A nanobody against futalosine hydrolase from a Chitinophagaceae bacterium

The nanobody covered a patch of futalosine hydrolase where an exposed strand edge ran between helices. One helix lay under the framework and CDR2, while CDR3 reached across the strand to another. Every structure and outcome here was computed, and none rests on a binding measurement.

Target sequence: MYILLAAATPLEIAPFSHLLESSGPSWQGQEVEILITGVGSLIASWSLAKAIHHRRPDFMIQAGIAGSMNPNILPPQVVIVQNERMGDLGAEDKEGFSDVFDLALTDGAAFPFTGGSLPNPLVREGADYLGLPTAQGVTVNEITTRKERIISLKNKYLVSVESMEGAAFHYAALSEHIPFLQVRAISNTVGERNKQHWKIKEAIQALNDSLITLLPQLQNI

Starting nanobody: QVQLQESGGGLVQAGGSLRLSCAASGNLGSSNLMGWYRQAPGKEREFVASIDRDLMTLYADSVKGRFTISRDNAKNTVYLQMNSLKPEDTAVYYCAVIRFRTYDSPRSKTYWGQGTQVTVSS

Co-folded model of the target and the binder:
């Protein structure tokens, strides 16, 4: 199986990268190729498209850290993201935020969208998957800090996990009909401005430990 | 192609210190890790420490608190300060650069130095 493992930065997958270097020519009978997409949906979308068309993977994994808007999902917990929303693609006026689907600028029913979202068909909402809890994701271009914006995202989209690349990954994999998983380790509570309180190192370790457990299980899908 | 030149190995008594350096030349790509691995006689090569371009570090548990990795991006040089050395740190230390696949780089590849011997006597 040829697996494309995408991460926004080398730091997020460094422990797994070093494990691959130590384990010889293949990982447990699987070929794993790491792609560093860069940070943010714009760059990640381009990187993913080029990589997929260069050599189509059998399976795609996105690995990274993320923020949580759910008080029951705390650092350094690892989750599989079932669904993605584009959280800040739209317009804001005095009545609030309207996304591109509300504005009829993009059709939320047109493939690969389902009701303006990007669900993973492998992952059932509300249940654990491959031994990990699942969560609903939102993708932003600006990390959310304002309490009003946190409340708005939660109420509008019913989401709990925030990243900068998740929707780009879901969009690419769905559009190309490639089975995929987005795996996120929680580094922070969304809204926490003091990065000294972020658990980045702990989240990265938990993320990479989960990848070691997760990857052998993909043979059973 | 990336070429790596290690220096700074040697013989030291337990409790002592050494500083390794590794200068990289060639195209390291936009996304890379520089770091150190080591191989003791009869053992497999093992990870020691790495550092990315933003100077974020990762250490093996066996060296945390004793070793410090640092990087000079202008010189493409990585350093390993090894303090409180123990006889079990005796190994050949290899500099490595992992050049990741990115949108402008078609393949990932890892480049290795020739290795430098570190010997810690009791």
């Amino acid at each position: 199986m040829y697996i494309l493992l995408a991460a926004a930065t080398p730091l997020e997958i460094a422990p797994f990268s070093h494990l691959l270097e130590s384990s010889g020519p293949s990982w447990q009978g699987q070929e794993v190729e790491i792609l560093i997409t860069g940070v943010g949906s714009l760059i990640a979308s381009w990187s993913l498209a080029k990589a997929i068309h260069h050599r189509r993977p059998d399976f795609m994994i996105q690995a990274g850290i993320a923020g949580s808007m759910n008080p029951n999902i705390l650092p350094p917990q690892v989750v599989i993201v079932q669904n993605e929303r584009m959280g800040d693609l739209g317009a804001e006026d005095k009545e609030g935020f309207s996304d591109v689907f509300d504005l009829a600028l993009t059709d939320g029913a047109a493939f690969p969208f389902t009701g303006g979202s990007l669900p993973n068909p492998l992952v059932r909402e509300g249940a654990d998957y491959l031994g990990l809890p699942t969560a609903q994701g939102v993708t932003v271009n600006e990390i959310t800090t304002r309490k009003e914006r946190i409340i708005s995202l939660k109420n509008k989209y019913l989401v709990s996990v925030e990243s900068m690349e998740g929707a780009a990954f879901h969009y690419a994999a769905l559009s190309e009909h490639i089975p995929f998983l987005q795996v996120r380790a929680i580094s922070n509570t969304v809204g926490e401005r003091n990065k000294q309180h972020w658990k980045i190192k702990e989240a990265i370790q938990a993320l990479n430990d989960s990848l070691i457990t997760l990857l052998p299980q993909l043979q059973n899908i | 192609q990336v070429q790596l030149q290690e220096s700074g190995g040697g013989l030291v008594q337990a409790g002592g210190s050494l500083r390794l350096s590794c200068a990289a030349s060639g195209n390291l790509g936009s996304s890379n890790l520089m770091g150190w691995y080591r191989q003791a006689p009869g053992k497999e090569r093992e990870f020691v420490a790495s550092i990315d371009r933003d100077l974020m570090t990762l250490y093996a548990d066996s060296v945390k608190g004793r070793f410090t990795i640092s990087r000079d991006n202008a010189k493409n040089t990585v350093y390993l300060q090894m303090n409180s050395l123990k006889p079990e740190d005796t190994a050949v230390y290899y500099c490595a650069v992992i050049r990741f696949r990115t949108y402008d780089s078609p393949r990932s590849k890892t480049y290795w130095g020739q290795g430098t011997q570190v010997t810690v006597s009791s």

Numbering runs sequentially along each chain, with no antibody scheme. In the starting model, binder Y37, F47 and S50 surrounded target H18. Binder F100 lay among target P10, I13, S17, I34 and I36, and the CDR3 residues after it crossed toward target W46 and K50.

Round 1 changed I to S at position 98 in CDR3, where the isoleucine had grazed target S17, H18 and E21. In the prediction, the edit appeared to impair binding greatly. The serine made no lasting contact, though binder W112 reached target E21. The isoleucine may have filled space or supported the loop in a way that a small polar side chain could not.

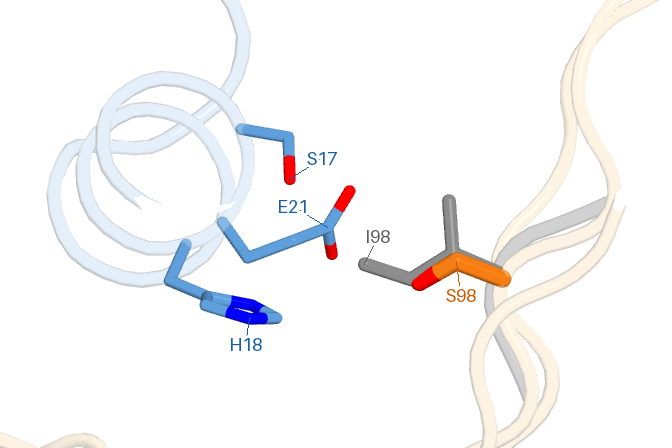
I to S at position 98 beside target S17, H18 and E21, with the old side chain gray, the new one orange and target residues blue. Throughout, dashed lines are the polar contacts of just the one model drawn; the discussion ignores those that don't recur across predictions.

Round 2 combined D to L at position 52 in CDR2 with I to Y at position 98. The aspartate had brushed target L11, and the isoleucine target S17, H18 and E21. The pair was predicted to underperform the best design so far, still the starting one. Binder L52 met target P10 and L11, and Y98 met target S17, but contacts of binder S31, L33 and Y37 with target I36, P10 and H18 were lost. The added bulk may have unseated these neighbors.

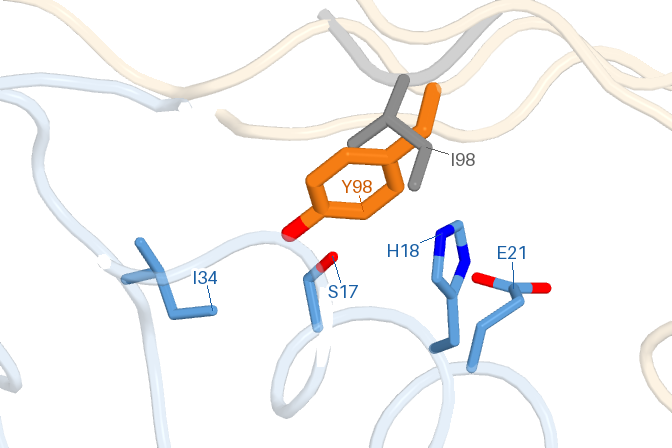
I to Y at position 98, with target S17, H18, E21 and I34.

Round 3 changed R to I at position 101 in CDR3. The arginine had lain against target E33, L35 and A51, with a salt bridge to E33 and a backbone hydrogen bond to I36. Computed binding was tighter, and the edit was carried forward. The isoleucine gave up the salt bridge and A51 but added a backbone bond to target I34. Binder S108 hydrogen-bonded to target E33 and P106 reached target H54, while Y103 left target S47. Beta-branched residues favor an extended backbone, so isoleucine probably paired better with the strand edge, and an exposed salt bridge is often worth little.

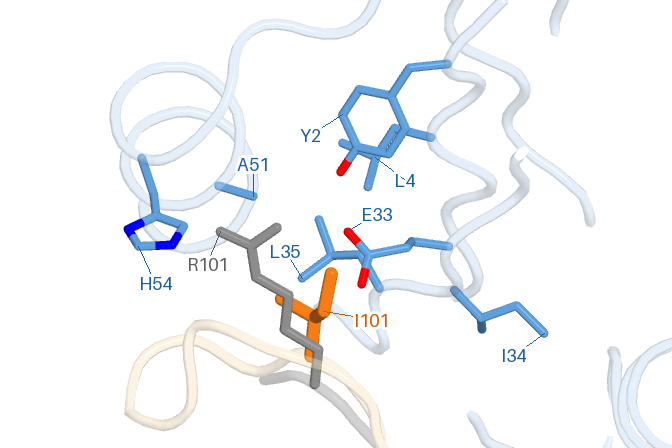
R to I at position 101, with target E33, I34, L35, A51 and H54.

Round 4 changed Y to F at position 103 in CDR3. The tyrosine had rested on target W46, its backbone hydrogen-bonded to target K50. Predicted binding was about on par with the best design so far, and the edit was not kept. The phenylalanine retained the backbone bond but lost W46, suggesting that neither the hydroxyl nor that contact mattered much.

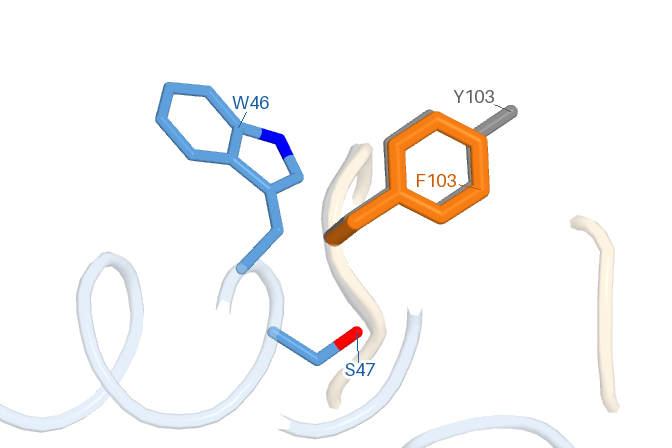
Y to F at position 103, with target W46 and S47.

Round 5 made two edits, I to W at position 101 and T to V at position 102. The isoleucine had touched target E33 and L35 and paired with the backbone of I34 and I36, while the threonine had skimmed L35 and I36. Together the edits appeared to impair modelled binding severely. The tryptophan reached target A51 and H54, and binder R107 formed a salt bridge with target E33, but the hydrogen bonds to target I34, K50 and E33 disappeared. The large ring may have pushed the loop out of place, although the valine, which lacks threonine's hydroxyl, could share the blame.

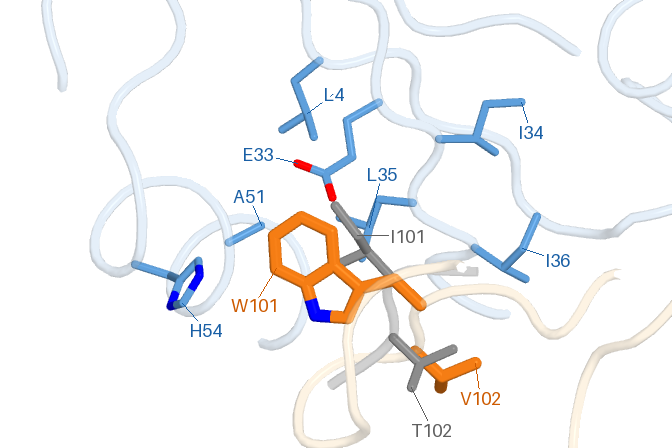
I to W at position 101 and T to V at position 102, with target E33, I34, L35, I36, A51 and H54.

Round 6 changed S to N at position 31 in CDR1, where the serine had touched target I36. The variant was predicted to fall behind the best design so far. The asparagine kept I36 and added target P10, while binder Y37 lost target E21. A short amide may sit poorly against these nonpolar residues.

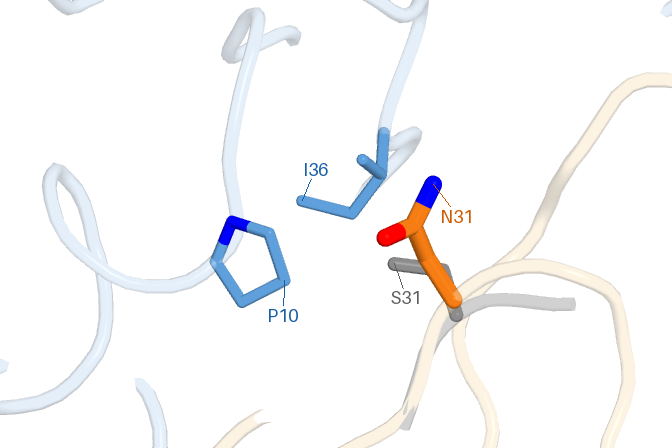
S to N at position 31, with target P10 and I36.

Round 7 paired S to N at position 31 with D to G at position 54 in CDR2. The serine had touched target I36, and the aspartate had no regular partner on the target. Computed binding was much weaker. Binder N31 again met target P10 and I36, and G54 made no steady contact. The drop exceeded that of the asparagine alone, perhaps because glycine loosened CDR2.

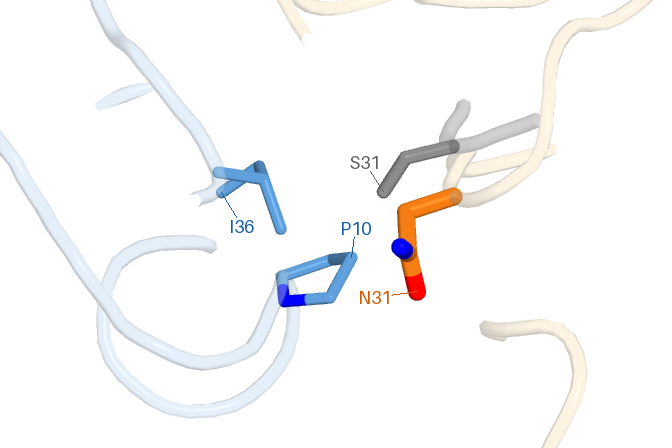
S to N at position 31, with target P10 and I36.

Round 8 changed S to Q at position 31, again replacing the serine beside target I36. Binding was predicted to be roughly level with the best design so far, which stayed in place. The glutamine reached target P10 and I36, and binder Y103 lost target W46. Its longer, more flexible chain may have placed the amide more comfortably than asparagine did.

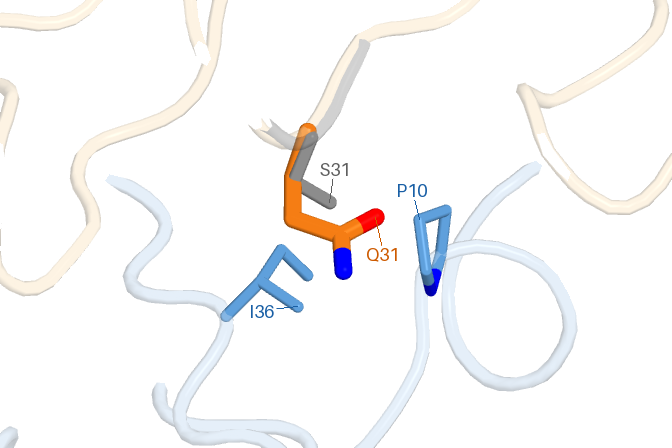
S to Q at position 31, with target P10 and I36.

Round 9 combined S to T at position 50 in CDR2 with Y to T at position 103. The serine had hydrogen-bonded to target H18, and the tyrosine had contacted target W46 and K50. The pair appeared to impair predicted binding greatly. Binder T103 kept both partners and added target S47, but T50 lost H18 and only grazed target A14. Binder Y37 and I98 also left target E21. The added methyl at 50 was the likelier culprit, though it was not tested alone.

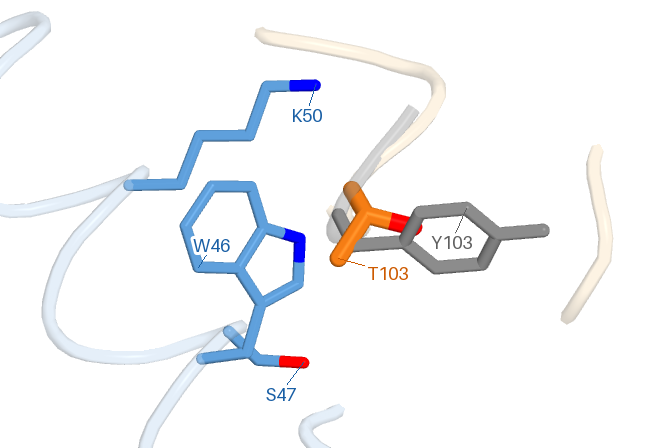
Y to T at position 103, with target W46, S47 and K50.

Round 10 combined T to I at position 102 with Y to F at position 103. The threonine had lightly touched target L35 and I36, and the tyrosine had contacted target W46 and K50. In the prediction, the pair fell far short of the best design so far. No reliable bound arrangement emerged, so contacts offered no explanation. Since the phenylalanine alone had been neutral, suspicion fell on the isoleucine.

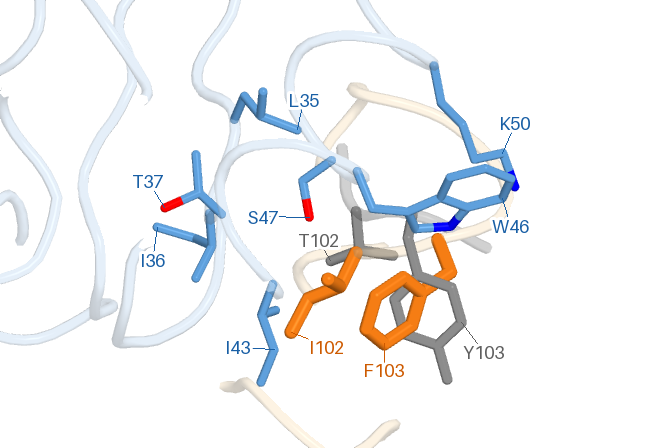
Y to F at position 103 and T to I at position 102, with target L35, I36, W46, S47 and K50.

Round 11 paired S to L at position 31 with T to I at position 102. The serine had touched target I36, and the threonine had skimmed target L35 and I36. Computed binding was far weaker. Binder L31 met target P10 and I36, while I102 brushed target I36, T37, G38 and S47. Binder I101 lost target E33 and its backbone bond to I34, and F100 lost target S17. Position 102 may need threonine's hydroxyl to hold the loop along the strand, though the leucine's share was unknown.

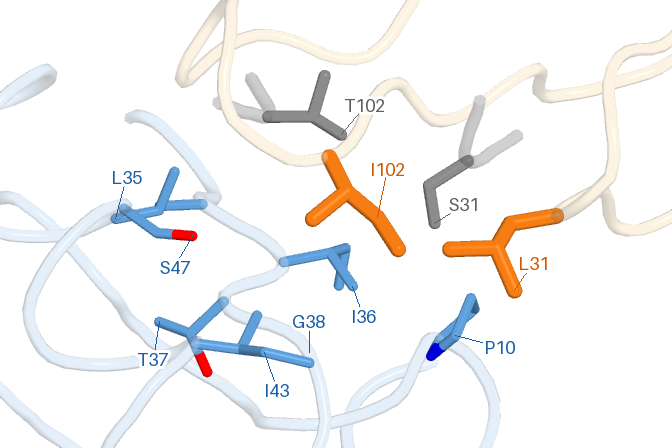
S to L at position 31 and T to I at position 102, with target P10, L35, I36, T37, G38 and S47.

Round 12 made I to R at position 101 and Y to G at position 103. The isoleucine had paired with the target strand at I34 and I36, and the tyrosine had contacted target W46 and K50. The variant was predicted to bind more loosely than the best design so far. The arginine regained its salt bridge to target E33 and bonded to target Y2, and binder D104 formed a salt bridge with target K50. However, the I34 bond vanished, and the glycine's backbone bonded to target S47 instead of K50. The charge pairs apparently did not repay the altered backbone pairing.

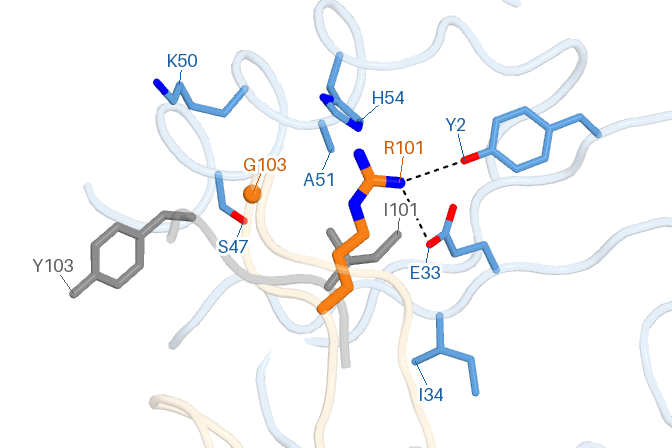
I to R at position 101 and Y to G at position 103, with target Y2, E33, I34, S47 and K50.

Round 13 combined S to R at position 50 with I to D at position 98. The serine had hydrogen-bonded to target H18, and the isoleucine now lay against target E21. The edits appeared to damage predicted binding severely. The complex could not be modelled with confidence. Arginine may have crowded H18, and aspartate may have been repelled by E21.

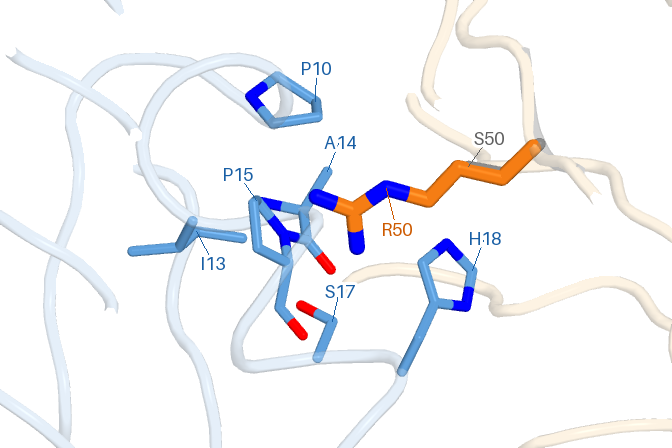
S to R at position 50, laid onto the earlier design's pose, with target A14, S17 and H18.

Round 14 changed M to L at position 56 in CDR2, where the methionine had rested on target L11. The variant was predicted to underperform the best design so far. The leucine still touched L11, but binder Y37 lost target E21. The contacts gave no clear cause, though a flexible, unbranched chain may fit L11 more easily.

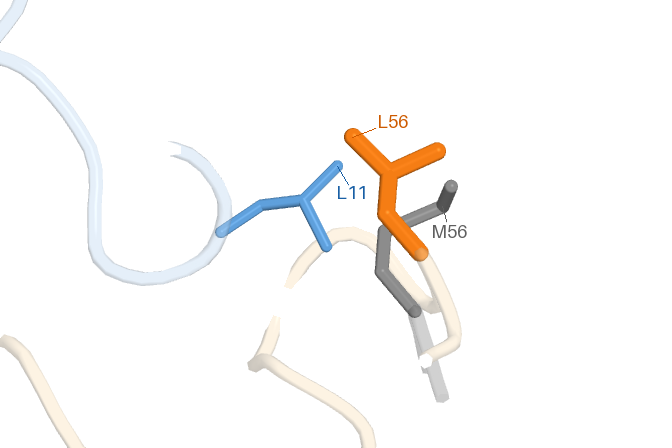
M to L at position 56, with target L11.

Round 15 combined Y to A at position 103 with R to E at position 107 in CDR3. The tyrosine had contacted target W46 and K50, and the arginine had grazed target H54. Computed binding was tighter, and both edits were carried forward. The alanine kept the backbone bond to K50 and touched target S47 in place of W46, while the glutamate still only brushed H54. A smaller side chain may have let the loop settle, or negative charge may have suited the helix carrying K50 and H54, but neither edit was tested alone.

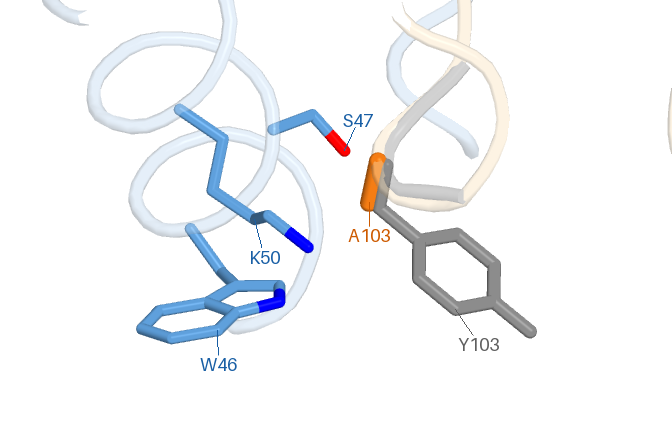
Y to A at position 103, with target W46, S47 and K50.

Round 16 paired S to N at position 31 with L to R at position 55 in CDR2. The serine had touched target I36, and the leucine had no steady contact. Predicted binding was looser than for the best design so far. Binder N31 again reached target P10 and I36, and R55 found no lasting partner. The asparagine could account for the loss, as in round 6.

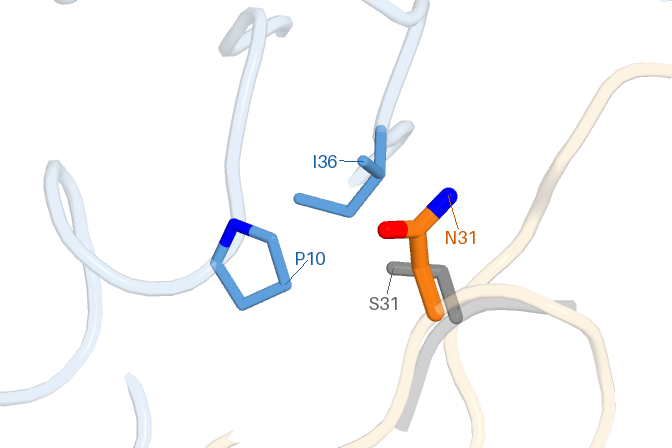
S to N at position 31, with target P10 and I36.

The best design overall came from round 15 and carried R to I at position 101, Y to A at position 103 and R to E at position 107. It was predicted to bind far better than the start, with a confidently modelled interface.

Final nanobody: QVQLQESGGGLVQAGGSLRLSCAASGNLGSSNLMGWYRQAPGKEREFVASIDRDLMTLYADSVKGRFTISRDNAKNTVYLQMNSLKPEDTAVYYCAVIRFITADSPESKTYWGQGTQVTVSS

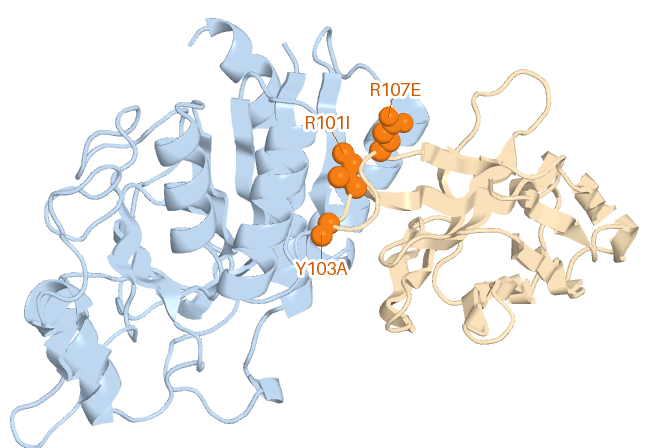
The whole final complex, with the target pale blue, the binder pale orange and the side chains that differ from the start as orange spheres.

The predictions favored a CDR3 paired through its backbone with target I34 and I36, with a compact, branched hydrophobic residue at binder 101 rather than arginine. At binder 103, the backbone bond to target K50 seemed to matter more than an aromatic ring, and alanine did well together with glutamate at 107. Binder F100 filled the largely nonpolar patch beside the strand, and Y37, F47 and S50 held target H18, although of these only the serine was varied. The predictions also favored keeping isoleucine at binder 98 by target E21, methionine at 56 on target L11, and serine at 31 by target I36, where glutamine was tolerated.

The edits to avoid were asparagine at binder 31, serine at 98 and leucine at 56. Larger residues at 50, nonpolar ones at 102, glycine at 54 and tryptophan at 101 also accompanied large predicted losses, though only in combinations. Extra contacts and salt bridges brought no predicted gain when the backbone pairing was disturbed.